# Substitutions in an antibody Fv against DnaJ

The target is the molecular chaperone DnaJ from Rhodobacterales, possibly a single domain of it. DnaJ proteins are well known as partners of Hsp70 in protein folding.

Target sequence: MWQHKQNSPKQDPVKRRCHRCRGAGRAPCEICKGSGEVIKSRDQYGKPVSSRCDGCFGLKTIRCNICGGEGFV

Starting antibody Fv, heavy and light variable domains: VH: QVQLVQSGAEVKKPGSSVKVSCKASGGSFRKNIFSWVRQAPGQGLEWMGWILLALDETNYAQKFQGRVIITADESSNTAYMELNSLKSEDTAVYYCAKDNFGGPSSGYESLGWALDIWGQGTMVTVSS VL: DIVLTQTPLSLPVSLGDQASISCRSSQSLVSSNGFTDLHWYLQKPGQSPKLLIYKASNRFSGVPDRFSGSGSGTDFTLKISRVEAEDLGVYFCSQFSSDERYTFGAGTKLELK

Backbone model:
């Protein structure tokens, strides 16, 4: 096993913008598609009845699971 | 049915910190967005930040970023707001408030992000 | 942040008058599921704010039917058909933004002439 930093590495590997979130560190919740709530039924007038999304609890976005919130990998 | 009861009024000197508590009775707030909102004398409402325990998430208004810390203790059903480096401009009433999906008049209808329950407010006076 | 602009900032009335309060958003408040997340609060003197109208037009439990909310997209209105003494105070509109932040309008003070 060899230590490789001895031979003039100019810099550490450059981190790249996260492919999934494109640097934002957050992505729309996959369960509600970013709306924060889920339509459960319609009332007698056709009006939607919704509840809080169980995946994001209303936040609409969650931490990107690819970069862990950093935005870069 | 749910009530939010806040800690008592405080008088503070500039440069000090304050930590206000907000105890929820009659329910858990783990799955709700729980906010702190302040109001300077004669002024409007100013959102400071929120906490959502279920995801271990917080968010702060840019104005307060770096000075405010919002925490919660699920075992005591209590949220806290700590504001550091106090200035005279921080003299205000501080409210805690929570959202409530499936509010009391609905048969599962979401109130959205409406803040349906508010604490009584905590006056914080910052004077030299 | 989304900006909510309320007009007027002060609304002098006589008891029995109709009152109308406007809230304009800097961007559309229609969510991807079709709901409009604009809410109205009343703060009476010396009290905490209380929810009146949620999702633009729905009266919260116990709110008298003389209160009505309407509007779409960016323009919203709260109306009081006949003002009573208990209605005096400051009215705020609010929303929860796409960056997960609450925003309040500056408030409209409903007061006697």
């Amino acid at each position: 096993m060899w230590q490789h930093k001895q031979n003039s590495p100019k810099q550490d590997p450059v981190k790249r913008r996260c492919h999934r979130c494109r640097g934002a560190g957050r992505a729309p919740c996959e369960i509600c598609k970013g709306s924060g709530e889920v339509i459960k039924s319609r009332d007698q007038y056709g009006k939607p009845v919704s509840s809080r999304c169980d995946g994001c609890f209303g936040l609409k976005t969650i931490r990107c699971n690819i970069c862990g919130g950093e935005g870069f990998v | 049915q749910v009530q939010l009861v806040q800690s008592g009024a405080e008088v503070k000197k500039p440069g000090s910190s304050v930590k206000v508590s907000c105890k929820a009775s009659g329910g858990s707030f783990r799955k709700n967005i729980f906010s702190w909102v302040r109001q300077a004398p004669g002024q409007g409402l100013e959102w400071m930040g929120w906490i959502l325990l279920a995801l271990d998430e917080t968010n702060y208004a840019q104005k307060f970023q770096g000075r405010v810390i919002i925490t919660a203790d699920e075992s005591s059903n209590t949220a806290y707001m700590e504001l550091n480096s106090l200035k005279s401009e921080d003299t205000a009433v501080y409210y805690c408030a929570k959202d409530n999906f499936g509010g009391p008049s609905s048969g599962y209808e979401s109130l959205g992000w409406a803040l349906d329950i508010w604490g009584q407010g905590t006056m914080v006076t910052v004077s030299s | 942040d989304i900006v909510l602009t309320q007009t007027p900032l002060s609304l002098p009335v006589s008891l029995g008058d109709q009152a109308s309060i406007s809230c304009r958003s800097s961007q559309s408040l229609v969510s991807s599921n079709g709901f409009t997340d604009l809410h109205w609060y009343l703060q009476k003197p010396g009290q905490s704010p209380k929810l009146l109208i949620y999702k633009a037009s729905n009266r919260f439990s116990g709110v008298p039917d003389r209160f009505s909310g309407s509007g779409s997209g960016t323009d919203f209105t709260l109306k009081i058909s006949r003002v009573e003494a208990e209605d005096l105070g400051v009215y705020f509109c609010s929303q929860f933004s796409s960056d997960e932040r609450y925003t309040f309008g500056a408030g409209t003070k409903l007061e006697l002439k």

The site considered here lies in the target's cysteine- and glycine-rich region, on strands and loops between Arg26 and Arg63. Numbering is sequential along each chain, with no antibody scheme applied, and binder residues are marked heavy or light. Each step alters the incumbent, the best design so far, and is judged against it. All structures and binding effects are computed rather than measured, and they may be mistaken.

## 1. Heavy Leu52Met and light Lys55Met

Problem: Is the target predicted to be bound less tightly after heavy Leu52Met in CDR-H2 and light Lys55Met in CDR-L2?

Solution: Yes, less tightly, so the starting design remains the incumbent. One substitution trades a branched hydrophobic side chain for a flexible one, and the other removes a positive charge. Neither design has a reliable placement on the target, so contacts cannot explain the loss.

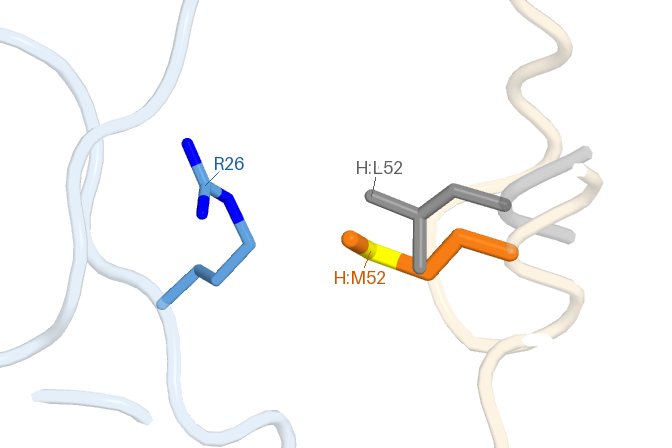
Heavy Leu52Met with target Arg26, the old binder laid onto the new pose, showing old side chains in gray, new ones in orange and target residues in blue. Only one of the repeated predictions is pictured each time, with dashes for its possible hydrogen bonds; the text follows the consensus of the predictions, so the two can differ.

## 2. Heavy Ile33Tyr and heavy Phe101Trp

Problem: True or false: heavy Ile33Tyr in CDR-H1 with heavy Phe101Trp in CDR-H3 would boost predicted affinity.

Solution: False; predicted affinity goes down, and the pair is dropped. Both substitutions add aromatic bulk, but the binding mode remains too uncertain to show whether crowding is responsible.

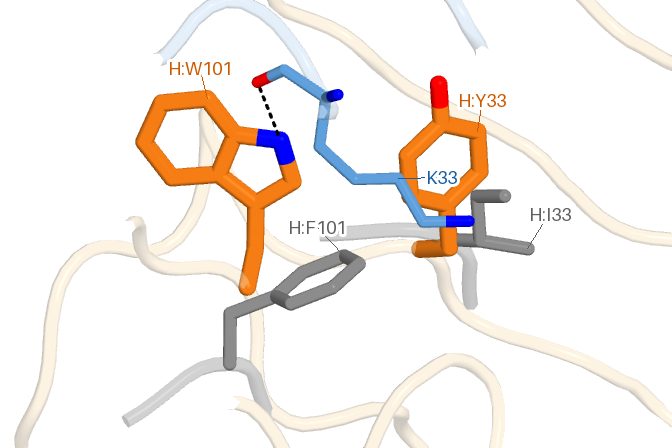
Heavy Phe101Trp and Ile33Tyr with target Lys33, the old binder laid onto the new pose.

## 3. Heavy Ser105Gly

Problem: Describe how the heavy Ser105Gly variant is expected to bind compared with the incumbent.

Solution: It is expected to bind about as the incumbent does, and is not kept. Glycine removes a hydroxyl and loosens the CDR-H3 backbone, yet no dependable pose emerges.

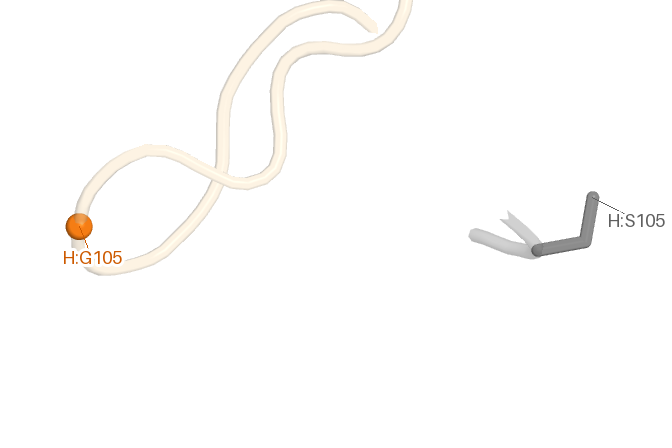
Heavy Ser105Gly, the old binder laid onto the new pose, with no target residue near enough to draw.

## 4. Heavy Phe101Leu and light Phe35Leu

Problem: Is the variant with heavy Phe101Leu and light Phe35Leu predicted to be worse at binding?

Solution: No, the predictions are comparable, and the incumbent stays. These CDR-H3 and CDR-L1 positions lose their rings but remain hydrophobic. With both placements uncertain, the tie says little about what the rings do.

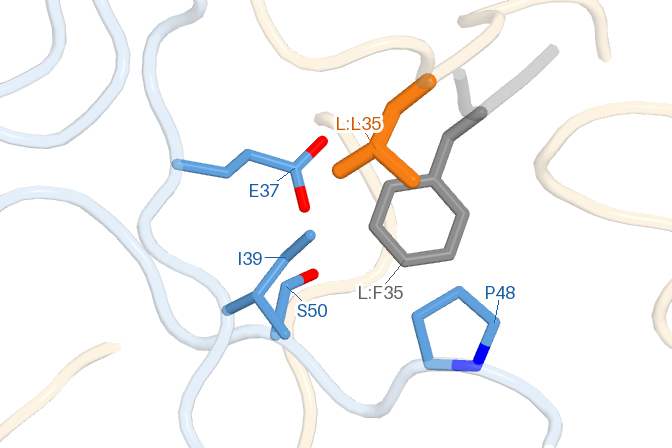
Light Phe35Leu with target Glu37, Ile39, Pro48 and Ser50.

## 5. Heavy Lys31Ile and light Phe96Asp

Problem: Will modelled binding be less tight after heavy Lys31Ile in CDR-H1 and light Phe96Asp in CDR-L3?

Solution: Yes, it is less tight in the model, and both are discarded. A charged side chain becomes hydrophobic while a hydrophobic one becomes charged. There are no trustworthy contacts, and either change could be responsible.

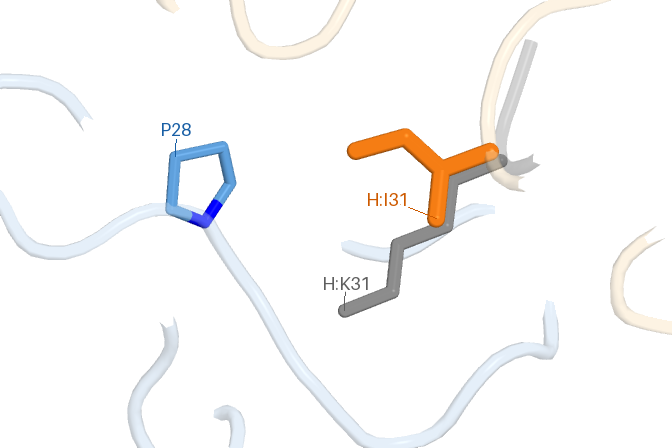
Heavy Lys31Ile with target Pro28, the old binder laid onto the new pose.

## 6. Heavy Asn32His

Problem: True or false: heavy Asn32His would raise the computed affinity.

Solution: False; computed affinity stays about level, so asparagine remains in CDR-H1. Both the amide and the imidazole can form hydrogen bonds, but neither design settles convincingly on the target.

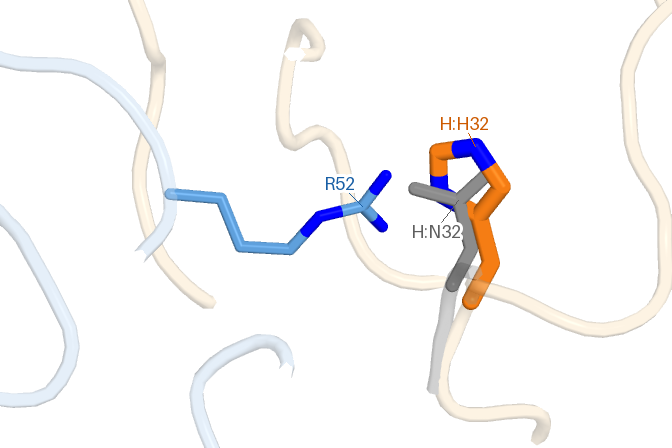
Heavy Asn32His with target Arg52.

## 7. Light Lys55Arg

Problem: How does predicted binding of the light Lys55Arg variant compare with the incumbent's?

Solution: The prediction is much the same, and lysine stays. Arginine preserves the positive charge in CDR-L2, a conservative change that leaves the pose unresolved.

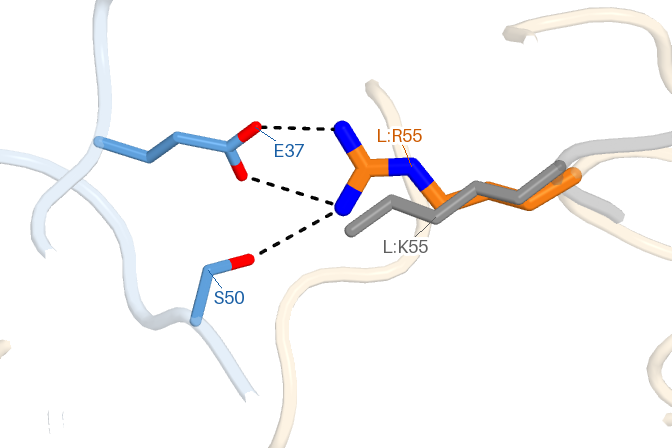
Light Lys55Arg with target Glu37 and Ser50.

## 8. Light Asn33Glu and light Glu100Gln

Problem: Is the variant with light Asn33Glu and light Glu100Gln expected to bind worse?

Solution: No, it is expected to be comparable, and neither substitution is kept. CDR-L1 gains a negative charge as CDR-L3 loses one. Without a credible pose, two negligible effects cannot be told from two that cancel.

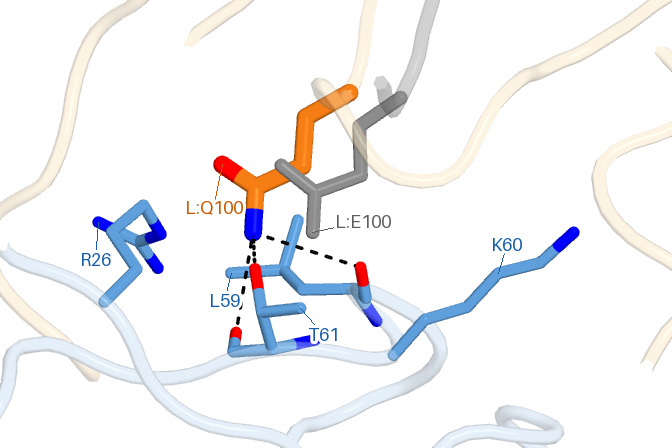
Light Glu100Gln with target Arg26, Leu59, Lys60 and Thr61.

## 9. Light Glu100Pro

Problem: Is the target predicted to be held less tightly after light Glu100Pro?

Solution: No, more tightly, and this variant becomes the incumbent. The glutamate design has no reliable pose, whereas this one does, with the proline resting against target Arg26. Proline restricts the backbone and may hold CDR-L3 in a suitable shape. Glutamine also removes the charge but brings no gain in step 8, which hints that the ring matters, although a second substitution clouds that comparison.

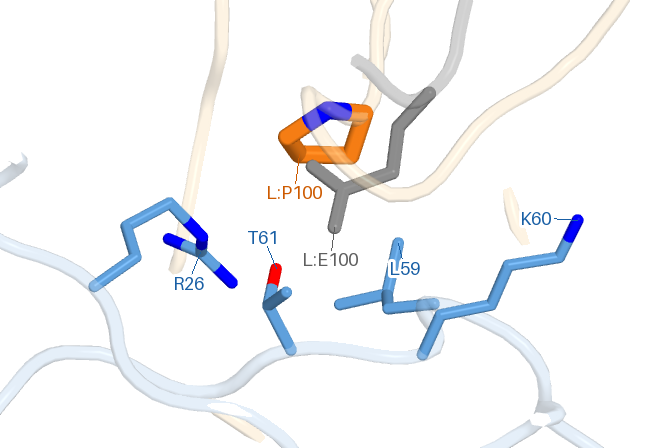
Light Glu100Pro with target Arg26, Leu59, Lys60 and Thr61.

## 10. Heavy Leu52Gln and heavy Glu109Asn

Problem: True or false: heavy Leu52Gln with heavy Glu109Asn would boost predicted affinity.

Solution: False; predicted affinity falls sharply, and the incumbent stands. Heavy Leu52 nestles against target Phe57 and Leu59, while heavy Glu109 in CDR-H3 only grazes target Ser50. The variant loses its reliable pose altogether. A polar amide plausibly suits that hydrophobic patch poorly, though the lost charge may also contribute. Methionine at heavy 52 also accompanies a loss in step 1, but neither step isolates the position.

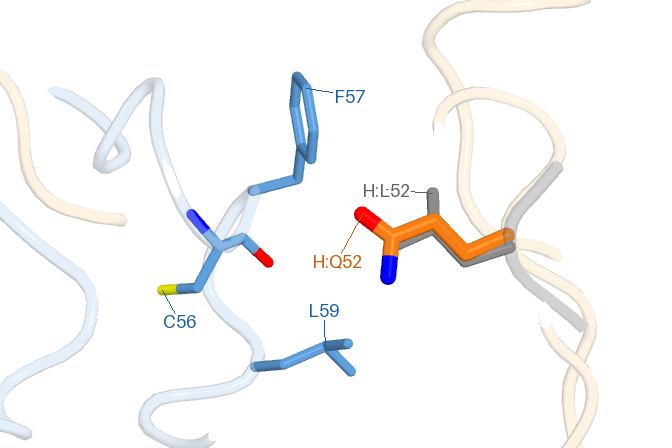
Heavy Leu52Gln with target Cys56, Phe57 and Leu59, the variant laid onto the earlier design's pose.

## 11. Heavy Trp113Asn and light Ser31Asp

Problem: Describe the modelled binding of the variant with heavy Trp113Asn and light Ser31Asp relative to the incumbent.

Solution: It binds far more tightly in the model, and both substitutions join light Pro100 in the new incumbent. In CDR-H3, heavy Trp113 lies against target Phe57 and Gly58 and hydrogen-bonds to the Gly58 backbone. Asparagine keeps that bond but gives up the packing, and heavy Phe101 now reaches target Phe57. In CDR-L1, light Ser31 has no lasting contact, whereas aspartate touches target Ser35.

Light Asp37 also comes against target Lys60 and escapes a close approach to the like-charged target Glu37, while light Phe96 loses its backbone hydrogen bond to target Lys60. Shedding the bulky indole may let the loops seat better, but the credit belongs to the pair.

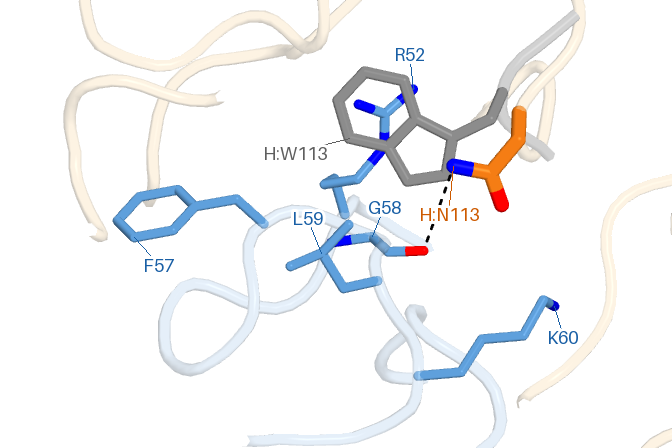
Heavy Trp113Asn with target Arg52, Phe57, Gly58, Leu59 and Lys60.

## 12. Heavy Pro104Gly

Problem: Is the heavy Pro104Gly variant computed to be a worse binder?

Solution: No, the two are comparable in the computation, and proline stays. Its contact from CDR-H3 to target Asp54 disappears with glycine. Heavy Phe101 also leaves target Phe57, and light Asp37 gives up its packing with target Lys60 and nears target Glu37. The contacts suggest a cost that the outcome does not show.

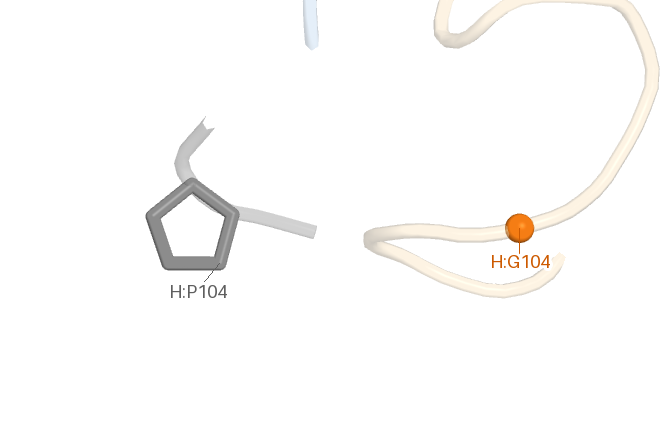
Heavy Pro104Gly, the old binder laid onto the new pose, with no target residue in drawing range.

## 13. Heavy Ser106Arg

Problem: Will the target be bound less tightly, by prediction, after heavy Ser106Arg?

Solution: No, about equally tightly, and the incumbent is unchanged. The serine's backbone hydrogen-bonds to target Lys40, while arginine finds no steady partner. This CDR-H3 bond appears dispensable.

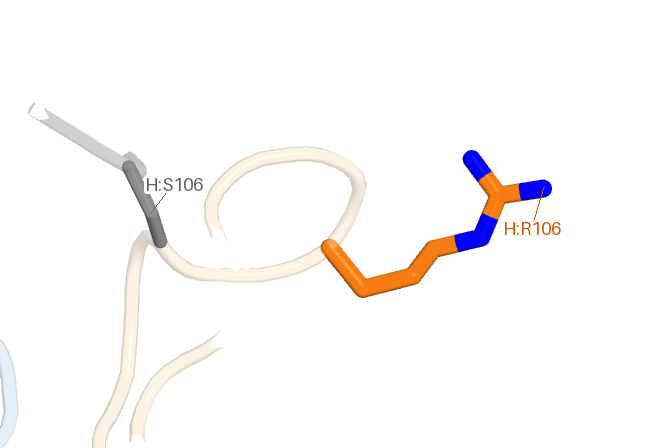
Heavy Ser106Arg, the old binder laid onto the new pose, with no target residue close enough to show.

## 14. Heavy Asn100Ser

Problem: True or false: heavy Asn100Ser would increase expected affinity.

Solution: False; expected affinity stays roughly level, and serine is not adopted. The backbone hydrogen bond from this CDR-H3 position to target Arg52 is lost, and nothing replaces it there. Heavy Asn113 gains packing with target Gly58, while heavy Phe101 and light Asp37 shift as in step 12. These changes may roughly balance.

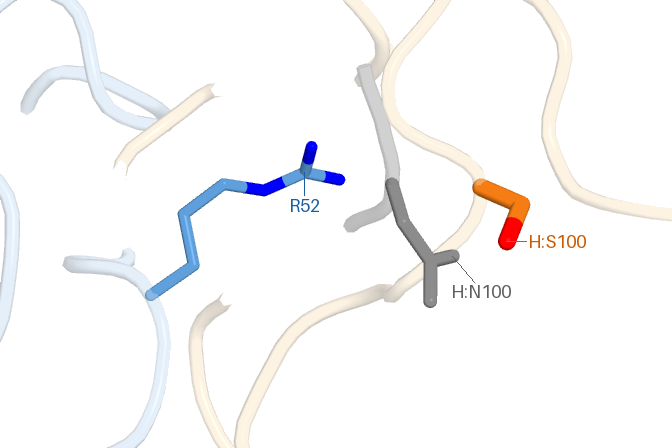
Heavy Asn100Ser with target Arg52.

## 15. Light Phe96Asp

Problem: Describe how the light Phe96Asp variant is predicted to bind compared with the incumbent.

Solution: It is predicted to bind more weakly, so phenylalanine stays. The ring lies against target Leu59 and Lys60. Aspartate exchanges that packing for a salt bridge and a backbone hydrogen bond to target Lys60.

Elsewhere, heavy Glu57 meets target Leu59, heavy Asn113 hydrogen-bonds to target Lys60, and light Asp31 does so to target Ser35. However, light Asp37 loses its packing with target Lys60, and light Ser98 its backbone bond to target Thr61. The likely lesson is that polar bonds, which compete with water, do not repay the loss of nonpolar cover here. That also fits step 5.

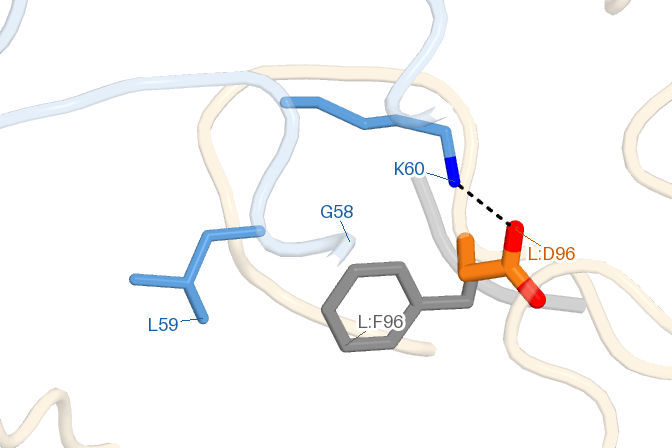
Light Phe96Asp with target Gly58, Leu59 and Lys60.

## 16. Heavy Asn100Gly

Problem: Is the heavy Asn100Gly variant worse at binding in the model?

Solution: No, it is modelled as better and becomes the incumbent. Like serine, glycine loses the backbone bond to target Arg52 and has no steady contact itself. Its neighbors gain instead: heavy Lys31 meets target Arg52, heavy Ile33 meets target Gly58, and heavy Phe101 reaches target Gly36 while leaving target Phe57. Light Asp37 loses its packing with target Lys60. Since serine gives only a tie, the benefit may need glycine's backbone freedom or its complete lack of a side chain.

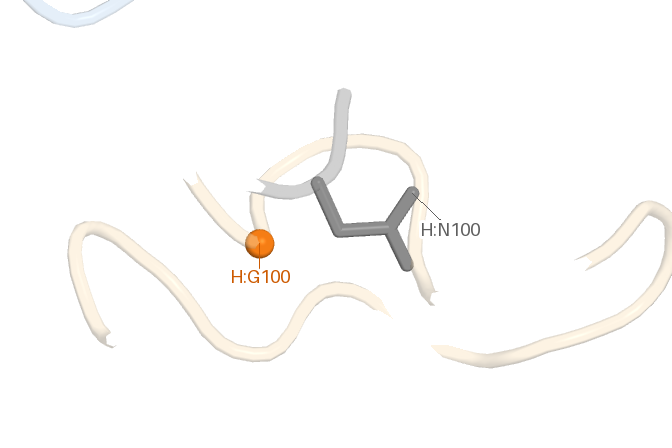
Heavy Asn100Gly, the old binder laid onto the new pose, with no target residue near enough to include.

## What this target wants from a binder

The best design carries heavy Asn100Gly and Trp113Asn with light Ser31Asp and Glu100Pro. It is predicted to bind far better than the start, with moderate confidence in its interface.

Final sequence: VH: QVQLVQSGAEVKKPGSSVKVSCKASGGSFRKNIFSWVRQAPGQGLEWMGWILLALDETNYAQKFQGRVIITADESSNTAYMELNSLKSEDTAVYYCAKDGFGGPSSGYESLGNALDIWGQGTMVTVSS VL: DIVLTQTPLSLPVSLGDQASISCRSSQSLVDSNGFTDLHWYLQKPGQSPKLLIYKASNRFSGVPDRFSGSGSGTDFTLKISRVEAEDLGVYFCSQFSSDPRYTFGAGTKLELK

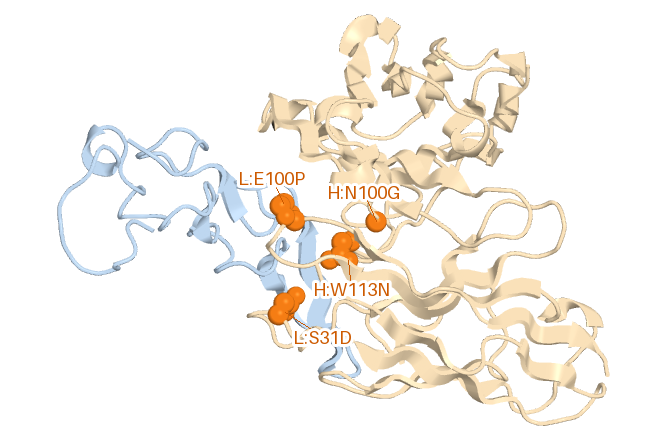
The whole final complex, with the target pale blue, the binder pale orange and side chains that differ from the start as orange spheres.

The predictions favor hydrophobic cover over target Phe57 and Leu59, supplied by heavy Ile33, Trp50, Leu52, Ala54 and Leu55 and light Phe96. Aromatic rings also lie alongside: heavy Phe101 against target Gly36, Glu37, Arg52 and Gly58, and light Phe35 against target Glu37, Ile39, Pro48 and Ser50.

Around this core, the modelled interface pairs opposite charges. Heavy Glu57 bridges to target Arg26 and Arg63, heavy Asp99 to target Arg52, and heavy Glu109 to target Lys47. Light Asp31 and Asp37 pair with target Lys60, although light Asp31 also sits near the like-charged target Glu37, which light Lys55 engages. Small polar side chains add hydrogen bonds, with light Ser32 and Asn33 along the target loop around Ser35, and heavy Asn32 at target Arg52. Most of these roles are read from the final model and not tested singly.

Loop shape seems to matter as well, since the predictions favor proline at light 100 and glycine at heavy 100, along with heavy Asn113 and light Asp31 as a pair. They argue against aspartate at light 96, even with a salt bridge on offer. More tentatively, because the evidence comes from paired substitutions, they discourage replacing heavy Leu52 or enlarging heavy Ile33 and Phe101 together.